Researcher: The target is a putative UDP-rhamnose:rhamnosyltransferase 1 from Petrosaviidae, possibly just one domain of it: MDASSGSMHVLMLPWLAFGHILPFTELAKRIARQGRRVTLLSTPRNTRRLIRIPPELAGLVRVVDVHLPHVEGLPEDAEASIDLPSDDPRPYLRQAYDVAFADKL

The starting binder is this nanobody: QVQLVESGGGLVQSGDSLRLSCTASGRTFSDYLLGWYRQAPGKRRELVADILSDGYAYYADSVKGRFTISRDNTKDTVYLQMNSLKPEDTAVYYCNAISYYDDEEYWGKGTQVTVSS

Predicted structure:
């Protein structure tokens, strides 16, 4: 990728699992160190809990909160797979994610 | 393979302190989110604290001000200092490690903490 194409803005919408959010955050930082803009979406608790952007990259990595809708069967405070007491409510977390994040494409 | 081994649990009285340790074998901890979870009988497993690779710590409201999580990457060890223990802190405490770079997640077998009144 050369400088003439360097205005590209990357949008990242990692799945709501820590095993996805953490690697995407590291990738976002690498892309930003190359001078590209990155917007990284997650839910408010995940952004506060997991996503730490060094001050030198703050102008290039934008972290945006996306709020999950209410979904019957999903625990009220669940924002990640690790928040679930079992695998049973996992389809409801996927449903909430699909609704909330689809509007950002 | 990564194995996580917790230690430091035991029976103590209300108001006492304990320090839990969790040591990894087979890999360095520097590329992991490290955490402590607990589960009391009949209750859901709940977060106690976790700590990012850069040292930023996050605590459950029920333990803020009493518990401190820390990590020593040279010893591949995460600690939980538990002060002012209460009977409601009685639980099995589990160490958790989640990789920054792949889909790997590891859990220890747990260590029992029992706080008598």
């Amino acid at each position: 990728m050369d400088a003439s194409s360097g205005s590209m803005h990357v949008l990242m919408l990692p799945w709501l699992a820590f095993g996805h959010i953490l690697p995407f955050t590291e990738l976002a930082k690498r892309i930003a160190r190359q001078g590209r803009r990155v917007t990284l979406l997650s839910t408010p608790r995940n952004t506060r809990r997991l996503i730490r952007i060094p001050p030198e990259l703050a102008g290039l990595v934008r972290v945006v909160d996306v709020h999950l809708p209410h979904v019957e069967g999903l625990p009220e405070d669940a924002e990640a797979s690790i928040d679930l007491p079992s695998d049973d409510p996992r389809p409801y977390l996927r449903q909430a994610y699909d609704v909330a994040f689809a509007d950002k494409l | 393979q990564v194995q996580l081994v917790e230690s430091g649990g035991g029976l103590v009285q209300s108001g006492d302190s304990l320090r839990l340790s969790c040591t990894a074998s087979g890999r360095t901890f520097s590329d992991y989110l490290l955490g402590w979870y607990r589960q009391a009988p009949g209750k859901r497993r709940e977060l106690v604290a976790d700590i990012l690779s850069d040292g930023y710590a996050y605590y459950a409201d029920s333990v803020k001000g009493r518990f401190t999580i820390s990590r020593d990457n040279t010893k591949d060890t995460v600690y939980l200092q538990m002060n002012s223990l209460k009977p409601e802190d009685t639980a099995v405490y589990y160490c958790n490690a989640i990789s920054y770079y792949d889909d790997e997640e590891y859990w220890g077998k747990g260590t029992q903490v029992t706080v008598s009144s």

How does it sit?

Modeller: All structures and binding outcomes here are predictions, not measurements. Numbering runs sequentially along each chain, with no antibody scheme. The binder's Leu33 in CDR1 and Ile98 in CDR3 rest on the target's Phe18 and Leu22, while CDR3's Tyr100 and Tyr101 reach target Glu26. CDR2 lies against target Arg49 and Arg52, and framework Tyr37 and Trp107 meet target Ile82.

Researcher: What happens with leucine 33 to tyrosine, together with serine 99 to leucine?

Modeller: Computed binding goes up, and this becomes the working design. Tyr33 keeps the target's Phe18 and Leu22 and adds Leu50. Leu99 only grazes target Gly19, as serine grazed Leu22. Elsewhere, binder Leu52 gains target Leu22, Tyr100 trades target Glu26 for Pro23, and Tyr101 forms a backbone-to-backbone hydrogen bond with Gly19. Target Arg49 loses its hydrogen bond to Tyr37 and salt bridge to Asp50. Broader hydrophobic packing may outweigh those losses, but neither substitution can be credited alone.

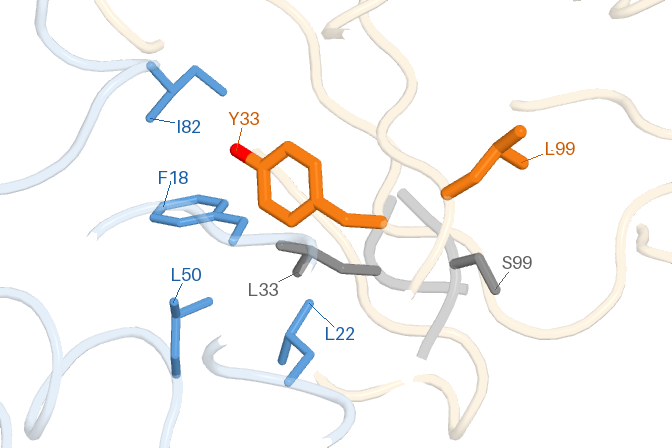
Leucine 33 to tyrosine and serine 99 to leucine, with old side chains gray, new ones orange, and target Phe18, Leu22, Leu50 and Ile82 blue. These views use one predicted model apiece and draw its polar contacts as dashes; some don't hold up in repeat predictions, and the text doesn't count them.

Researcher: And tyrosine 100 to phenylalanine?

Modeller: It is predicted to impair binding. Tyr100 lies against the target's Leu22 and Pro23, whereas the variant has no reliable placement. Only the hydroxyl is removed, so it seems to matter, though those contacts don't show why.

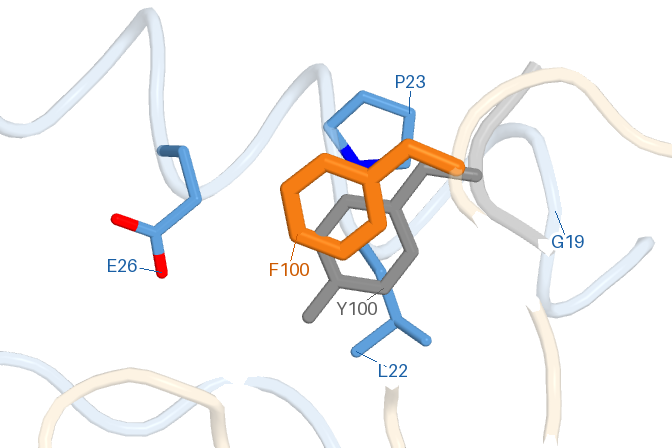
Tyrosine 100 to phenylalanine, near target Leu22, Pro23 and Glu26.

Researcher: What about isoleucine 98 to glutamine?

Modeller: Computed binding goes down sharply. In the working design, Ile98 nestles against the target's Phe18 and Ile82, and with glutamine the complex becomes uncertain. A polar amide is probably a poor match for these greasy neighbours.

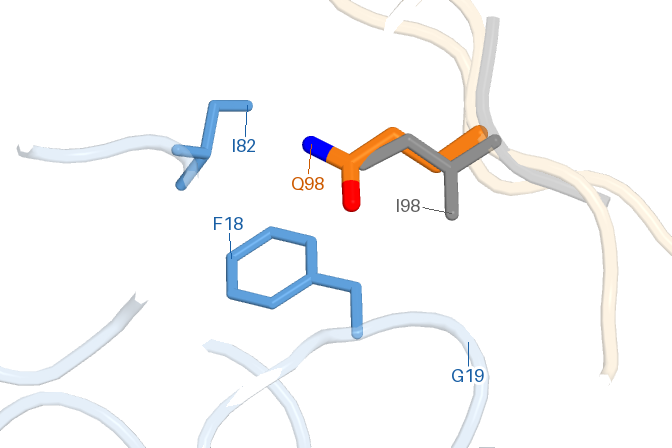
Isoleucine 98 to glutamine, near target Phe18, Gly19 and Ile82.

Researcher: How does tyrosine 100 to valine fare?

Modeller: Computed binding goes down steeply, and no dependable pose emerges. Valine is probably too short to cover the target's Leu22 and Pro23. Phenylalanine costs less, suggesting that the ring contributes as well as the hydroxyl.

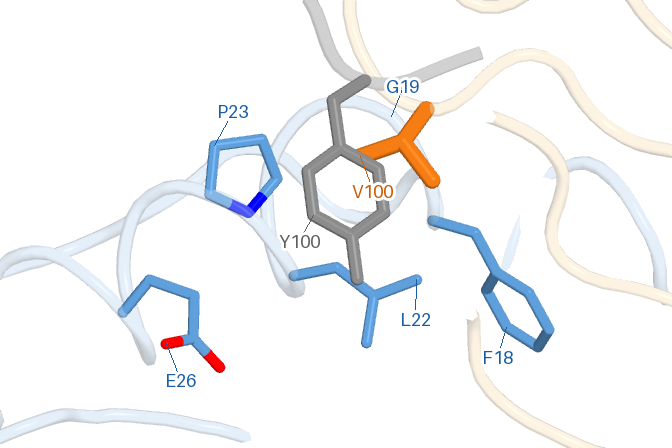
Tyrosine 100 to valine, near target Phe18, Leu22 and Pro23.

Researcher: And isoleucine 98 to leucine?

Modeller: This is predicted to impair binding severely, leaving the pose unresolved. Leucine matches isoleucine in size and greasiness but branches farther from the backbone. Since glutamine also lacks that early branch, shape may govern the fit against target Phe18 and Ile82.

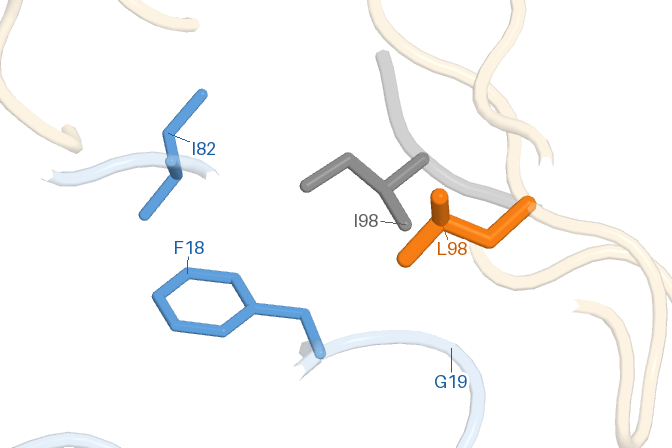
Isoleucine 98 to leucine, near target Phe18, Gly19 and Ile82.

Researcher: What does tyrosine 58 to glutamine do in CDR2?

Modeller: It is predicted to improve binding and joins the working design. Tyr58 touches target Arg49 in the starting design but has no lasting contact after the first step. Gln58 leans on Arg49 and hydrogen-bonds to its backbone. The flexible amide apparently reaches a partner that the rigid ring misses.

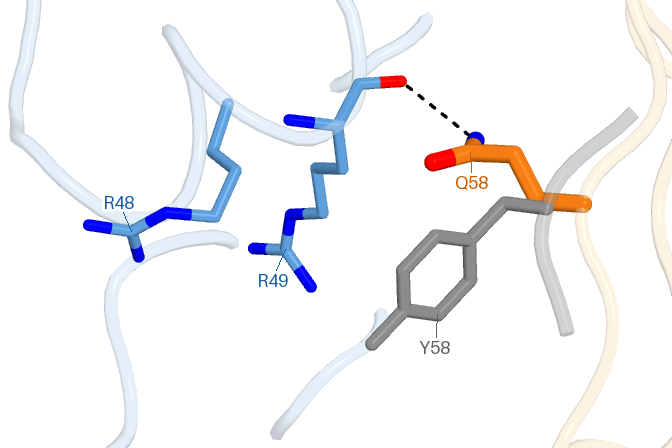
Tyrosine 58 to glutamine, near target Arg48 and Arg49.

Researcher: Suppose isoleucine 98 to leucine is paired with tyrosine 101 to serine?

Modeller: Computed binding goes down heavily, with no trustworthy pose. Ile98 normally meets target Phe18, while Tyr101 covers Pro23 and bonds to Gly19's backbone. Serine could keep a backbone bond but offers little packing. Leu98 is already very costly alone, so serine's share is unknown.

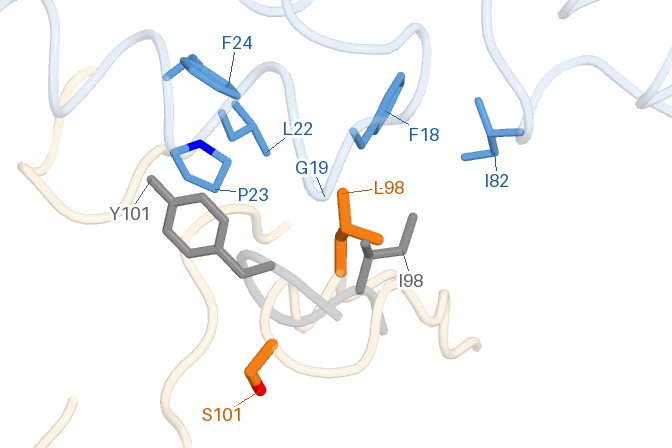
Isoleucine 98 to leucine and tyrosine 101 to serine, near target Phe18, Gly19 and Pro23.

Researcher: What about tyrosine 33 to asparagine with aspartate 103 to glutamate?

Modeller: The pair is predicted to impair binding greatly, and the binder's placement is unclear. Asparagine may cover target Phe18 and Leu22 poorly, and the longer glutamate may upset the hydrogen bond that CDR3's Asp103 makes to target His20. Either could be responsible.

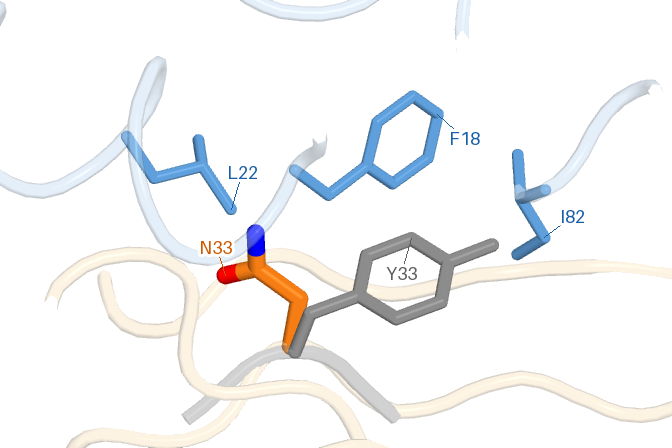
Tyrosine 33 to asparagine, laid onto the earlier design's pose, near target Phe18, Leu22 and Ile82.

Researcher: And aspartate 102 to leucine, in CDR3?

Modeller: Computed binding goes down a long way, and the pose is no longer well defined. Asp102 only brushes target Gly19, so contacts don't explain this. Perhaps a hydrophobic side chain here disturbs the loop.

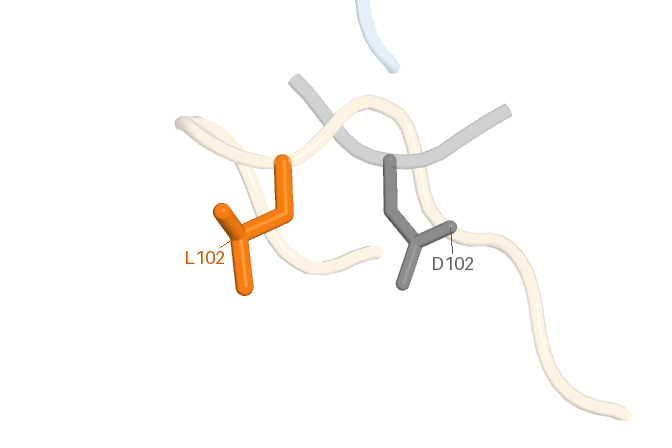
Aspartate 102 to leucine, with no target residue close enough to be drawn.

Researcher: How about tyrosine 33 to methionine with glutamine 58 to tyrosine?

Modeller: Computed binding goes down. Met33 still meets target Phe18 and Leu22, but Tyr58 gives up the hold on Arg49. Binder Asp103 gains a backbone hydrogen bond and Glu105 a salt bridge, both with target Arg90, while binder Glu104 comes near the like-charged target Asp87. Undoing the glutamine substitution plausibly contributes, and methionine's own effect is unclear.

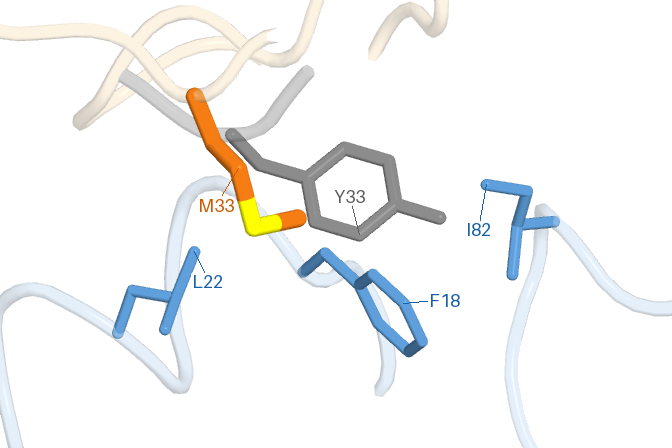
Tyrosine 33 to methionine, near target Phe18, Leu22 and Ile82.

Researcher: And tyrosine 33 to histidine with tyrosine 100 to aspartate?

Modeller: Together they are predicted to impair binding drastically, with no convincing pose. The tyrosines cover the target's Phe18, Leu22 and Pro23. Both replacements are smaller and more polar, and aspartate could be repelled by nearby target Glu26, but their effects can't be separated.

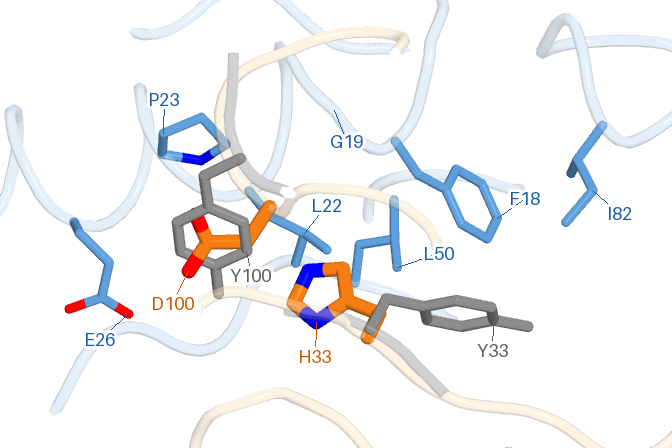
Tyrosine 33 to histidine and tyrosine 100 to aspartate, laid onto the earlier design's pose, near target Phe18, Leu22, Pro23 and Glu26.

Researcher: What comes of aspartate 54 to tyrosine, in CDR2?

Modeller: There is a large drop in computed binding, and the pose becomes doubtful. Asp54 forms a salt bridge with target Arg52. A bulky, neutral tyrosine cannot supply that charge pairing, which likely helps anchor CDR2.

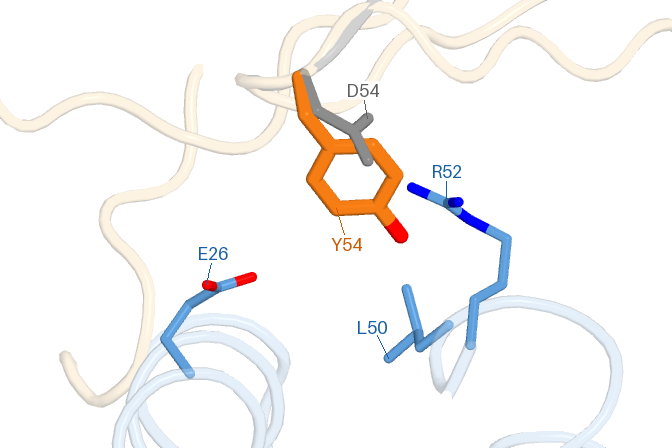
Aspartate 54 to tyrosine, laid onto the earlier design's pose, near target Glu26, Leu50 and Arg52.

Researcher: And tyrosine 56 to arginine with tyrosine 100 to leucine?

Modeller: Computed binding goes down sharply, without a settled pose. Tyr56 rests on target Arg52, so arginine could bring like charges together. Leu100 removes the ring from target Leu22 and Pro23. Both are plausible causes, and neither is isolated.

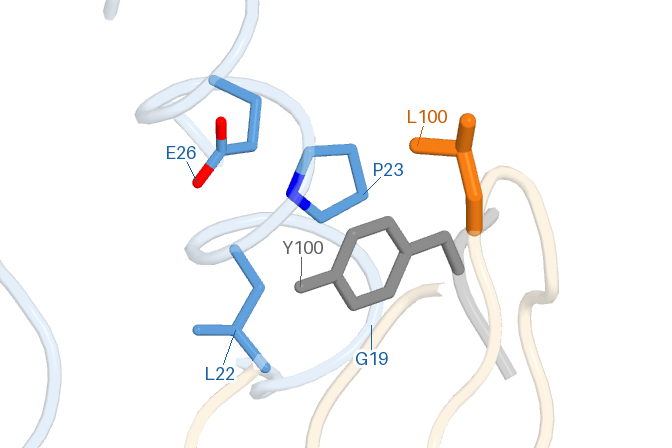
Tyrosine 100 to leucine, near target Leu22, Pro23 and Glu26.

Researcher: What about aspartate 102 to glutamine?

Modeller: Computed binding stays about the same, and the working design keeps aspartate. Gln102 skims target Gly19 as aspartate does, and His20 too. Considering the leucine result, this position seems to need polarity more than negative charge.

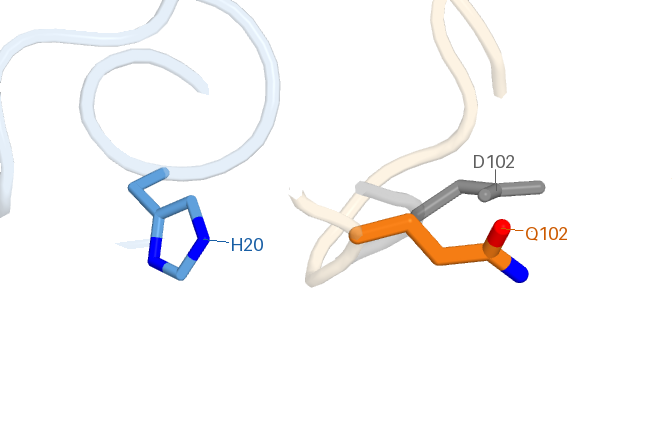
Aspartate 102 to glutamine, near target His20.

Researcher: And tyrosine 33 to phenylalanine?

Modeller: It is predicted to impair binding. Phe33 meets the same target residues, Phe18 and Leu22, so contacts don't account for the decline. Tyrosine's hydroxyl appears useful, although no hydrogen bond to the target is evident.

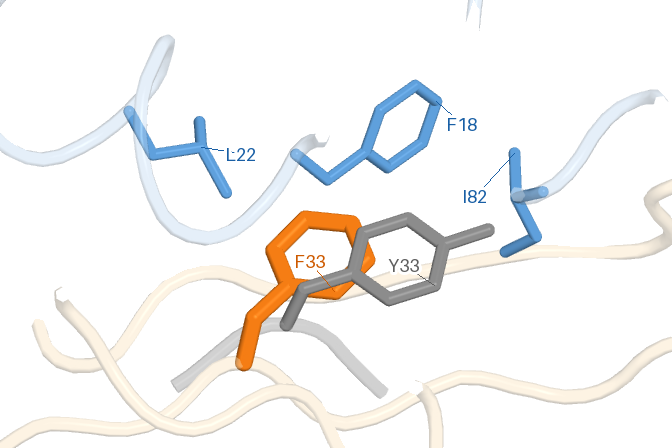
Tyrosine 33 to phenylalanine, near target Phe18, Leu22 and Ile82.

Researcher: What does asparagine 96 to threonine do, at the base of CDR3?

Modeller: Computed binding goes up strongly, and the working design takes it on. Both residues make only glancing contact with target Ile82, but binder Asp103 gains a backbone hydrogen bond with target Arg90. That bond also appears in the Met33 and Tyr58 variant, so it is unlikely to be the whole explanation. Threonine favors extended strands and may steady the loop's base.

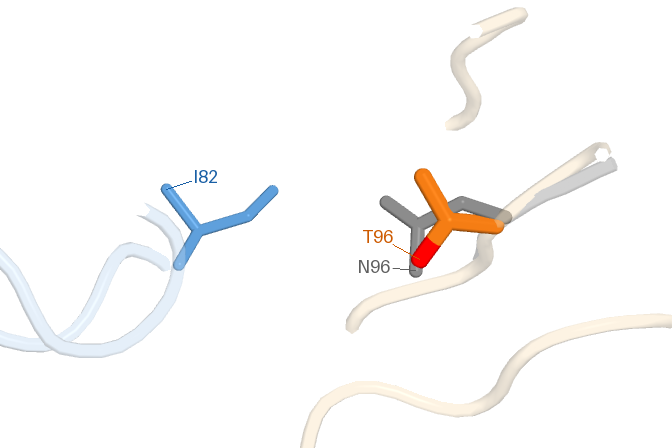
Asparagine 96 to threonine, near target Ile82.

Researcher: Which design comes out best overall?

Modeller: That last one, carrying Tyr33, Gln58, Thr96 and Leu99. Its interface is confidently modelled, and its computed binding is far above the starting design's. Its sequence is: QVQLVESGGGLVQSGDSLRLSCTASGRTFSDYYLGWYRQAPGKRRELVADILSDGYAQYADSVKGRFTISRDNTKDTVYLQMNSLKPEDTAVYYCTAILYYDDEEYWGKGTQVTVSS

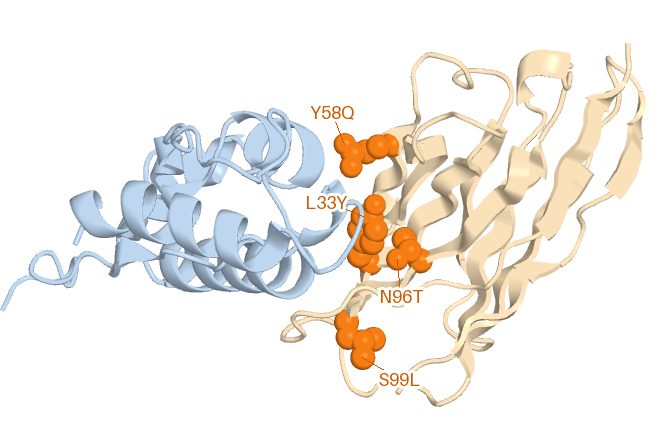
The whole final complex, with the target pale blue, the binder pale orange and side chains that differ from the start as orange spheres.

Researcher: So what does this target want from a binder?

Modeller: The predictions favor close coverage of its helical Phe18, Leu22 and Pro23, with tyrosine at binder positions 33 and 100 and isoleucine at 98. Tyr101 and Leu52 extend that coverage, while Tyr37 and Trp107 meet target Ile82.

Around that patch, they favor polar partners: Asp54 for target Arg52, with Tyr56 alongside, and Gln58 for target Arg49's backbone. The final model also pairs binder Asp103 with target His20 and Arg90, binder Glu105 with target Ser81, and binder Arg44 with target Asp77, though none of these is varied alone. Threonine is preferred over asparagine at 96, despite its faint contact.

The predictions argue against shrinking Tyr100, replacing Asp54 with a bulky neutral residue, or putting leucine at 102. Even conservative substitutions lower computed binding on the central patch, as with phenylalanine at 33 or 100 and leucine at 98.